User: The target is the sigma subunit of a fungal AP complex, and the binder is a 64-residue minibinder.

Target: MSKIKYLLLLSRQGKVRLIRWYRSYDQREKALILREITTTVLSRKPRMCNILEYQDHKIVYKRYASLFFICGISPEDNELLTLEIIHRFVESMDRYFGNVCELDIIFNFSRAYNILDELIMCDGAFVESSKTSILTSMAIMDSVESNDSLEKVLS

Starting binder: SPAAARYFYNAFMDAYADDDEERMADTLDEFLDAILEAPELDPGLMDLYRELHRILVAWRRRNN

Co-folded model of the target and the binder:
Amino acid sequence: MSKIKYLLLLSRQGKVRLIRWYRSYDQREKALILREITTTVLSRKPRMCNILEYQDHKIVYKRYASLFFICGISPEDNELLTLEIIHRFVESMDRYFGNVCELDIIFNFSRAYNILDELIMCDGAFVESSKTSILTSMAIMDSVESNDSLEKVLS
Amino acid sequence: SPAAARYFYNAFMDAYADDDEERMADTLDEFLDAILEAPELDPGLMDLYRELHRILVAWRRRNN
């Protein structure tokens, strides 16, 4: 089963908008990976292959609007499945925010993280959730944060 | 500010008239930086940014 090592959202200017590490990396390793990914992915022309090799693993990335979605995977892992995971994440955010843009991620990063966590387990395994199931989970979370509706839902 | 809104709207619409995707995207990037660098968040500028973003998304769907 394919497991993602990390997922990163990067702006065109190289600013990190979201980051999840699904493997144990120390701070030096994290810094080096971020530096190399930023340099390498941002320098690529738009029509270049969305897959590249980095050290002992592969990087799969896709640009959506002004953001780069970047995943690290093992050499044996499925690149097409990884692109589908990225697509599902974008679609889920698009449904939740309504035509998701970079501004939505900046000011609502907690919601973006919650959507991501519905798709990818803490060990990097993909959860085959429907967009409807994700939106239901987000609606419940929004209700809890805005009021004590949880007491009413549980009663 | 009204001046900032006018500047970014005009720059974006000029790029749109030229069918210049990269200039539209660059303008939105500059606009976002201006919104985030301002001392206070301006809801009117944020609304304009979202609207111009929607226009670019629609343009891409028609041309890609």
């Amino acid at each position: 089963m394919s497991k993602i090592k990390y997922l990163l959202l990067l702006s065109r200017q190289g600013k990190v908008r979201l980051i999840r590490w699904y493997r144990s990396y120390d701070q030096r390793e994290k810094a080096l990976i971020l530096r190399e990914i930023t340099t390498t992915v941002l320098s690529r022309k738009p029509r270049m292959c969305n897959i590249l090799e980095y050290q002992d693993h592969k990087i799969v990335y896709k640009r959506y609007a002004s953001l780069f979605f970047i995943c690290g995977i093992s050499p044996e892992d499925n690149e097409l499945l990884t692109l589908e995971i990225i697509h599902r994440f974008v679609e889920s955010m698009d449904r939740y925010f309504g035509n998701v843009c970079e501004l939505d991620i900046i000011f609502n990063f907690s919601r973006a993280y919650n959507i991501l966590d519905e798709l990818i387990m803490c060990d990097g395994a993909f959860v085959e959730s429907s967009k409807t199931s994700i939106l239901t989970s987000m609606a419940i979370m929004d209700s809890v944060e805005s009021n004590d509706s949880l007491e009413k839902v549980l009663s | 500010s009204p001046a900032a809104a006018r500047y970014f709207y005009n720059a974006f619409m000029d790029a749109y008239a030229d069918d210049d995707e990269e200039r539209m995207a660059d303008t939105l990037d500059e606009f976002l930086d201006a919104i985030l660098e301002a001392p206070e968040l301006d809801p009117g500028l944020m609304d304009l940014y979202r609207e111009l973003h929607r226009i670019l998304v629609a343009w891409r769907r028609r041309n890609n």

What is the site like?

Reply: The target offers a hydrophobic patch made of Cys101, Leu103, Ile106 and Phe107, with acidic Glu102 and Asp104 beside it. Its Arg12 and Arg63 give another part of the site a positive charge. The binder meets this surface mainly with its second and third helices. All structures and binding changes here are computed, and none has been checked by experiment.

User: In the first round, does Leu32Ile with Tyr49Ser improve binding?

Reply: No, predicted binding is far worse. The binder's Leu32 starts against target Glu102, Leu103 and Ile106, and its Tyr49 against Cys101 and Leu103. The variant has no reliable modelled pose. Lost hydrophobic contact is a plausible cause, but this round cannot separate the swaps.

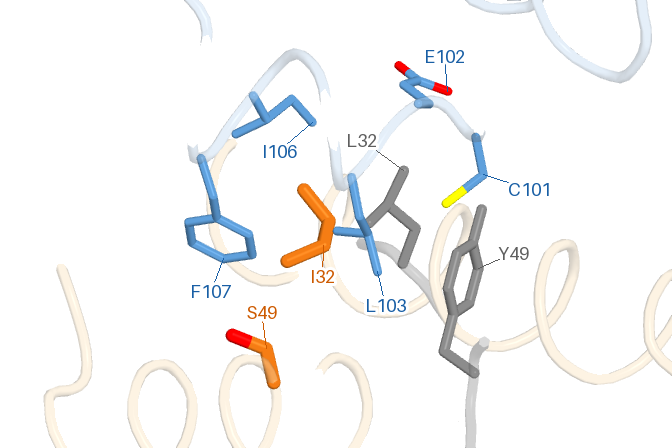
Leu32Ile and Tyr49Ser are shown with old side chains in gray, new ones in orange, and target residues, including Cys101, Leu103 and Ile106, in blue. These views use one predicted model apiece and draw its polar contacts as dashes; the description keeps to bonds found in a majority of the models.

User: Is it fair to say that His53Tyr outperforms the starting design?

Reply: No, it is predicted to underperform. His53, in the binder's third helix, rests on target Cys101. The larger tyrosine may not fit there, though the variant's placement is too uncertain to tell.

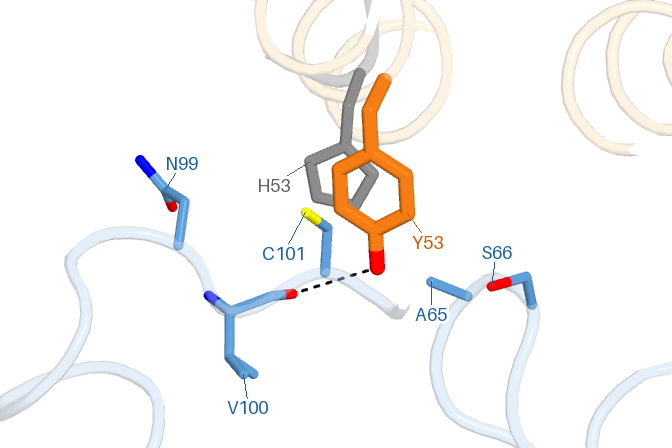
His53Tyr is shown near target Ala65, Val100 and Cys101.

User: Is the variant with Pro2Ala and Thr27Val worse at binding?

Reply: No, it is predicted to be better, and both swaps carry forward. Position 2 lies in the binder's first helix and position 27 in its second. Neither touches the target consistently before or after, so contacts do not explain the gain, and neither swap can take sole credit.

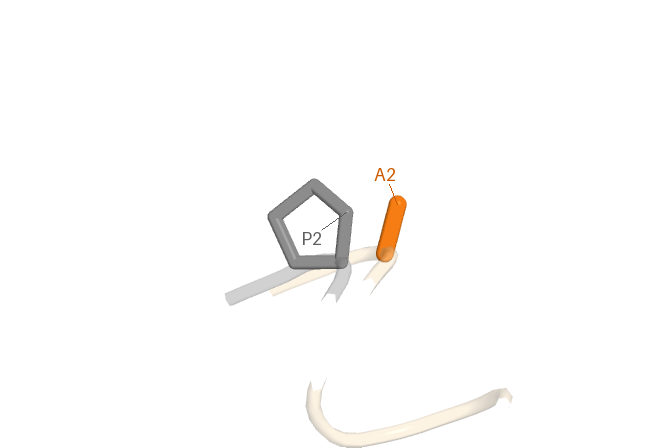
Pro2Ala is shown with no target residue close enough to draw.

User: How would you classify Arg50Leu: enhancing, neutral or detrimental?

Reply: Strongly detrimental to predicted affinity. Arg50, in the binder's third helix, forms a salt bridge with target Asp104. Leucine has no charge to offer, which probably explains the loss, although the variant cannot be placed with confidence.

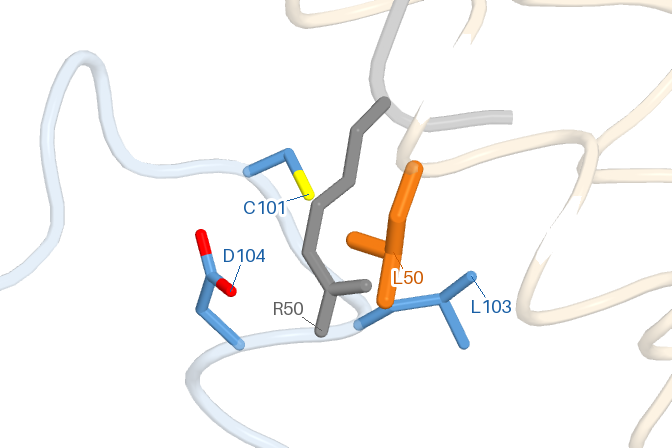
Arg50Leu is shown beside target Cys101, Leu103 and Asp104.

User: Does Arg60Gln improve binding?

Reply: Yes, by a large predicted margin, and it joins the best design so far. Arg60, late in the binder's third helix, hydrogen-bonds to the backbone of target Ala65 but sits near the target's positive Arg63. Neutral glutamine keeps the bond and presumably relieves the repulsion. Other contacts shift too: binder Asp29 gains a hydrogen bond to target Ser66, and binder Leu56 settles against Ala65.

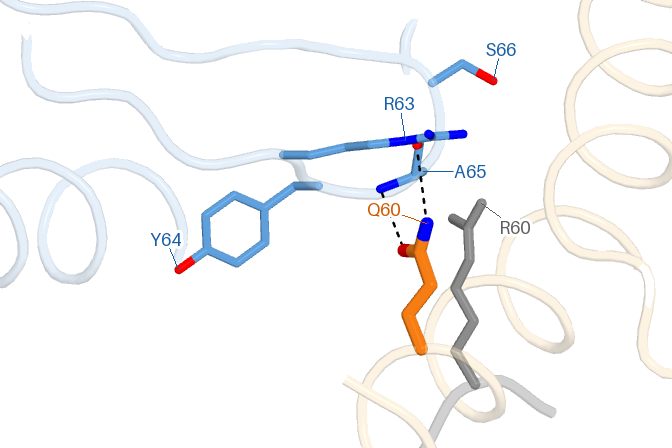
Arg60Gln is shown with target Arg63, Ala65 and Ser66.

User: Does Arg50Asp outperform the best design so far?

Reply: No, it falls far behind in the predictions. The binder's Arg50 pairs with target Asp104 and leans on Cys101, whereas the short aspartate only grazes target Asn99 and Cys101. Both replacements at this position remove the salt bridge, suggesting that a long, positive side chain matters.

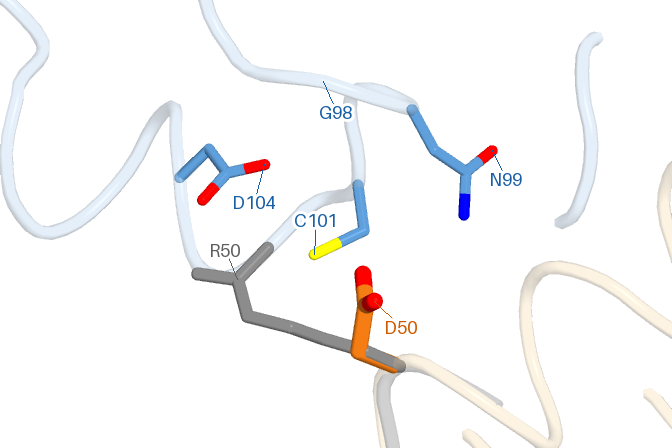
Arg50Asp is shown near target Asn99, Cys101 and Asp104.

User: Is Tyr9Arg with Gln60Arg worse at binding?

Reply: Yes, it is computed to be far worse. Position 9, in the binder's first helix, has no lasting target contact with either residue. Restoring Arg60 puts a positive charge back beside target Arg63 and undoes an earlier gain, so it is the likelier cause, though Tyr9Arg may contribute.

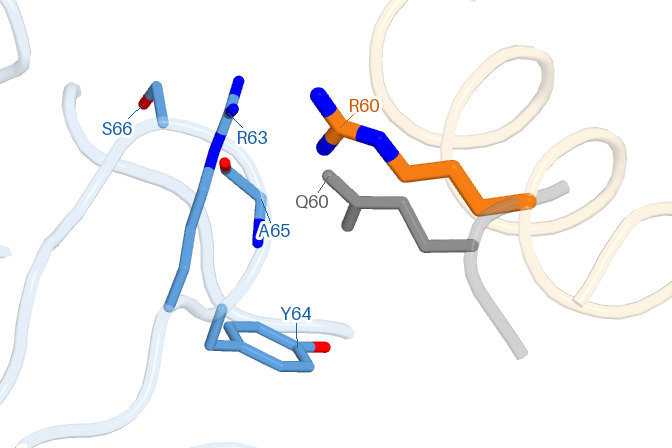
Gln60Arg is shown with target Arg63, Tyr64, Ala65 and Ser66.

User: Is Ala25Gln enhancing, neutral or detrimental?

Reply: Neutral for predicted affinity, so it is not kept. Ala25, in the binder's second helix, touches target Arg12. Glutamine adds a backbone hydrogen bond to Arg12 and reaches target Ser66, but binder Asp29 loses its bond to that serine. The gains and losses may cancel.

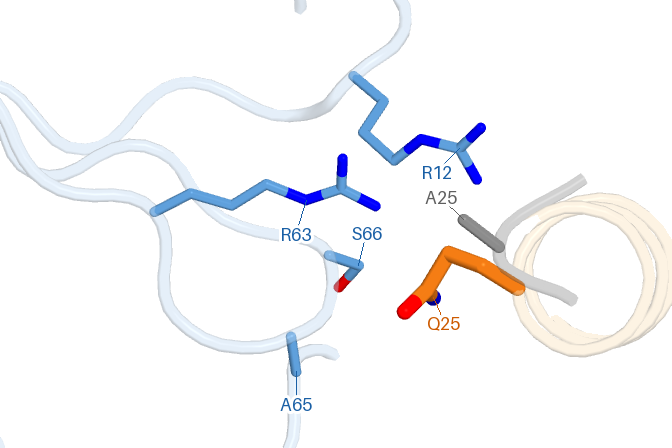
Ala25Gln is shown near target Arg12 and Ser66.

User: Does Tyr49Ile improve binding?

Reply: No, it weakens modelled binding. Tyr49, in the binder's third helix, covers target Cys101 and Leu103, while isoleucine hardly reaches Leu103. Hydrophobicity alone seems insufficient here, and the ring's length and breadth probably count.

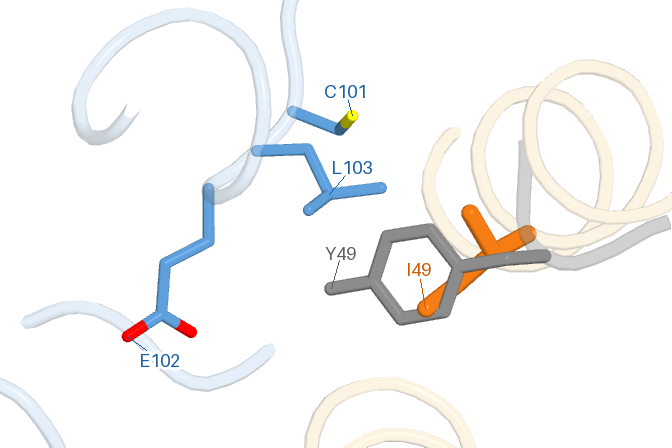
Tyr49Ile is shown beside target Cys101, Glu102 and Leu103.

User: Would you say Asp26Glu with Leu41Gln beats the best design so far?

Reply: No, it is expected to bind less well. Asp26, in the binder's second helix, forms a salt bridge with target Arg12, which glutamate only brushes despite having the same charge. At binder loop position 41, glutamine still meets target Phe107, but is a more polar partner for that ring than leucine. Either swap could be responsible.

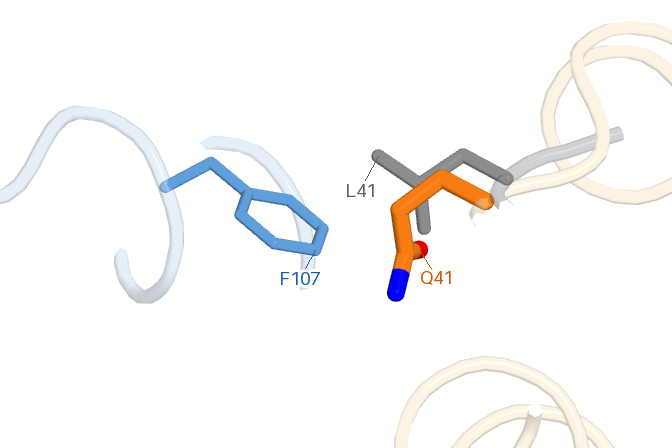
Leu41Gln is shown next to target Phe107.

User: Is the Arg54Gln variant worse at binding?

Reply: No, it is predicted to be about equivalent, and it is not adopted. Both side chains reach from the binder's third helix to target Asn99. This arginine has no salt bridge to the target, which may be why its charge is dispensable.

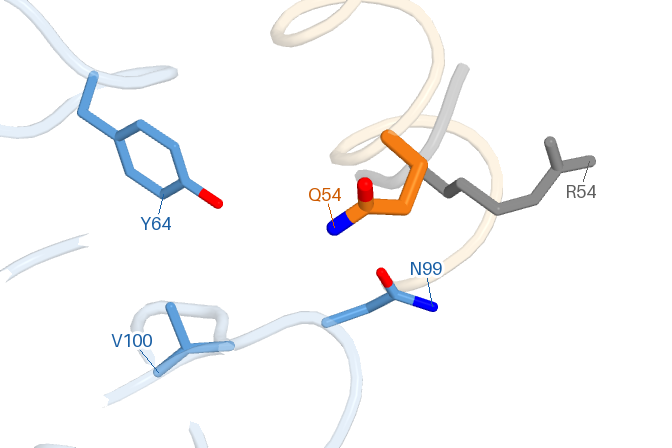
Arg54Gln is shown with target Tyr64, Asn99 and Val100.

User: How would you classify the effect of Leu32Met?

Reply: Neutral in the predictions, so leucine stays. From the binder's second helix, methionine keeps contact with target Glu102 and Leu103 but gives up Ile106. Binder Leu36 and Met46 gain contacts on the same hydrophobic patch, perhaps compensating.

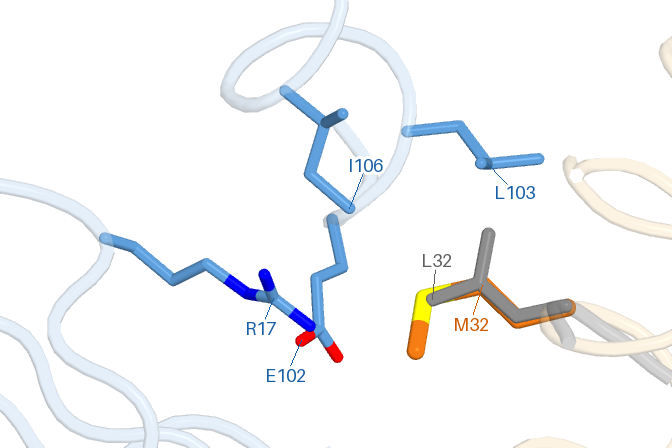
Leu32Met is shown near target Glu102, Leu103 and Ile106.

User: Does Phe31Leu with Gln60Arg improve binding?

Reply: No, computed binding is worse. Position 31, in the binder's second helix, makes no regular target contact either way. Binder Arg60 again lies close to target Arg63, consistent with repulsion, while the separate effect of Phe31Leu is unknown.

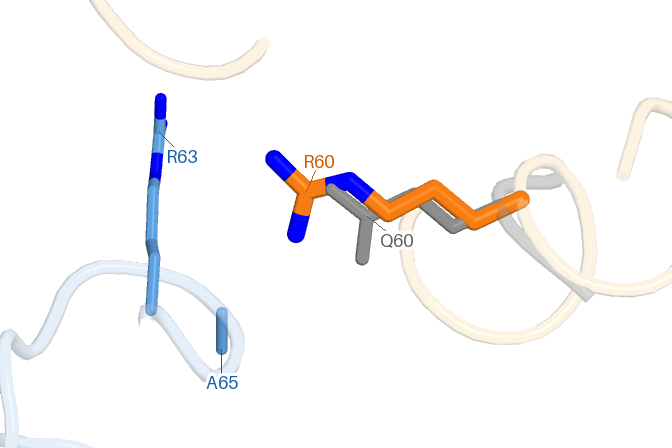
Gln60Arg is shown near target Arg63 and Ala65, with the old binder laid onto the new pose.

User: Is it fair to say that Ala25Gln with Leu36Tyr outperforms the best design so far?

Reply: No, it is predicted to underperform. Leu36, in the binder's second helix, touches target Ile106 and Phe107, and tyrosine keeps only Ile106. Binder Gln25 still meets target Arg12. Since Ala25Gln alone is neutral, the bulkier, more polar tyrosine is the likely cause.

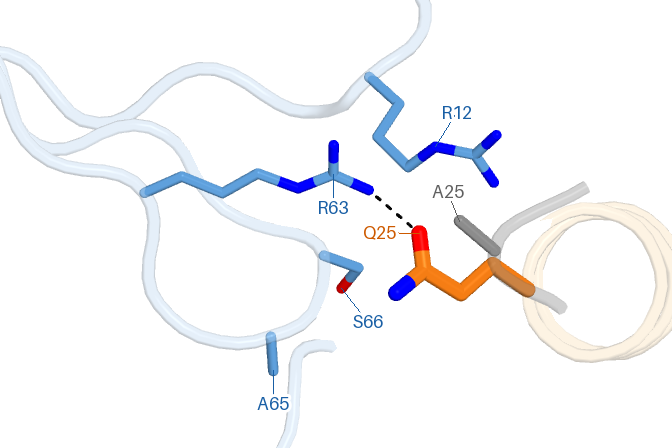
Ala25Gln is shown with target Arg12, Arg63, Ala65 and Ser66.

User: Is His53Asn with Gln60Arg worse at binding?

Reply: Yes, the predicted loss is large. The binder's His53 nestles against target Val100 and Cys101 and hydrogen-bonds to the Val100 backbone. Asparagine retains only the Cys101 contact. Arg60 also brings its charge back beside target Arg63, so the cost of losing histidine is not isolated.

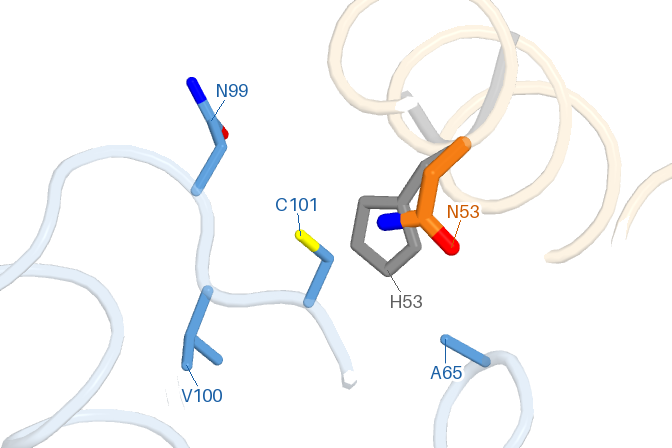
His53Asn is shown near target Asn99, Val100 and Cys101.

User: Is Ala25Leu enhancing, neutral or detrimental?

Reply: Enhancing, according to the predictions, and it carries forward. Leucine keeps alanine's contact with target Arg12, adds a backbone hydrogen bond to it and reaches target Ser66. Binder Glu21 also gains a salt bridge to target Arg63. Glutamine makes similar direct contacts without a benefit, so leucine's nonpolar surface or that extra salt bridge may make the difference.

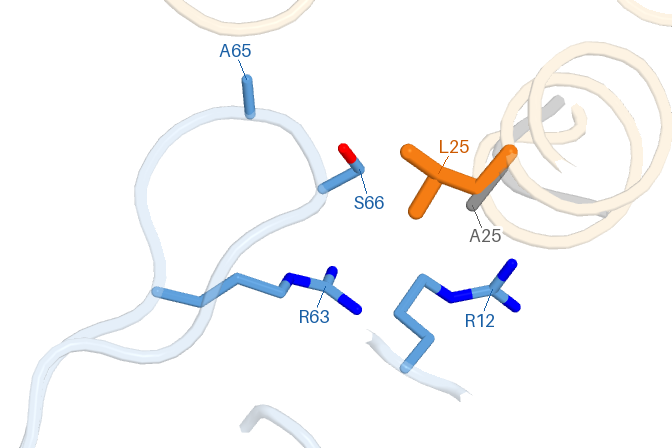
Ala25Leu is shown with target Arg12, Arg63 and Ser66.

User: Does Leu32Val improve binding?

Reply: No, it is predicted to be roughly neutral and is not kept. The smaller valine loses target Glu102 and Ile106 but holds Leu103, which binder Ile35 and Leu36 now also touch. This tolerance hints that Tyr49Ser is the more damaging swap in the first round.

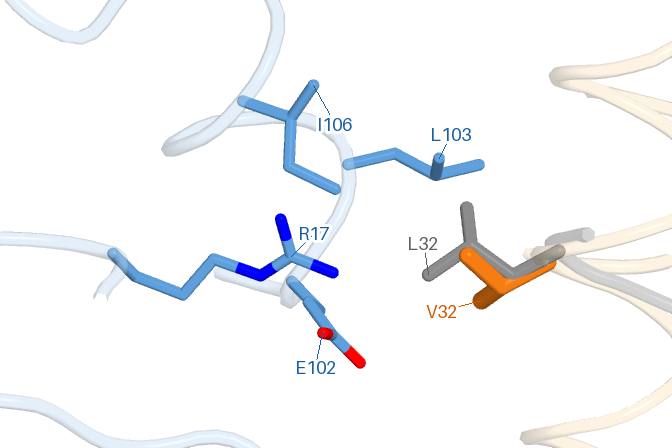
Leu32Val is shown beside target Glu102, Leu103 and Ile106.

User: Which design is best overall?

Reply: The one carrying Pro2Ala, Ala25Leu, Thr27Val and Arg60Gln. It is predicted to bind far better than the start, and its interface is modelled with confidence.

Final binder: SAAAARYFYNAFMDAYADDDEERMLDVLDEFLDAILEAPELDPGLMDLYRELHRILVAWQRRNN

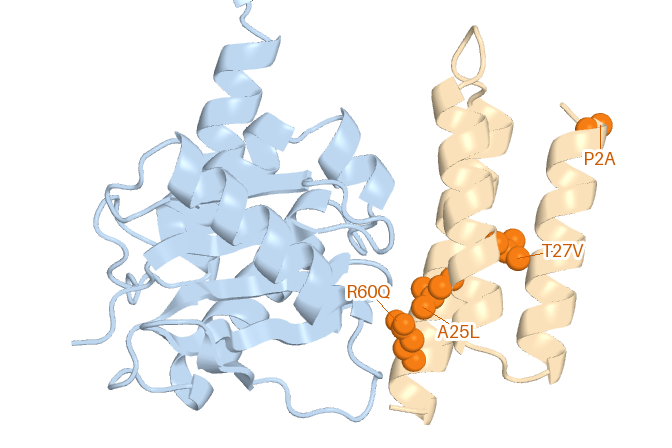
The whole final complex is shown with the target in pale blue, the binder in pale orange, and side chains that differ from the start as orange spheres.

User: What does this target want from a binder?

Reply: The predictions favor hydrophobic cover from target Cys101 to Phe107, with an aromatic ring at binder position 49 and leucine at 36, supported by Leu41 and Met46. Binder position 32 is more forgiving, accepting leucine, methionine or valine. Beside this patch, they favor binder Arg50 for its salt bridge to target Asp104, and His53 for its hydrogen bond to the target's Val100 backbone.

Around target Arg12 and Arg63, the favored design presents acidic Glu21, Glu22, Asp26 and Asp29, with leucine at 25. Its neutral Gln60 bonds to the backbone of target Ala65, and its Arg61 pairs with target Asp94.

In the binder, the predictions argue against arginine at 60, losing the positive charge at 50, shrinking the side chain at 49, and tyrosine at 53 or, probably, at 36.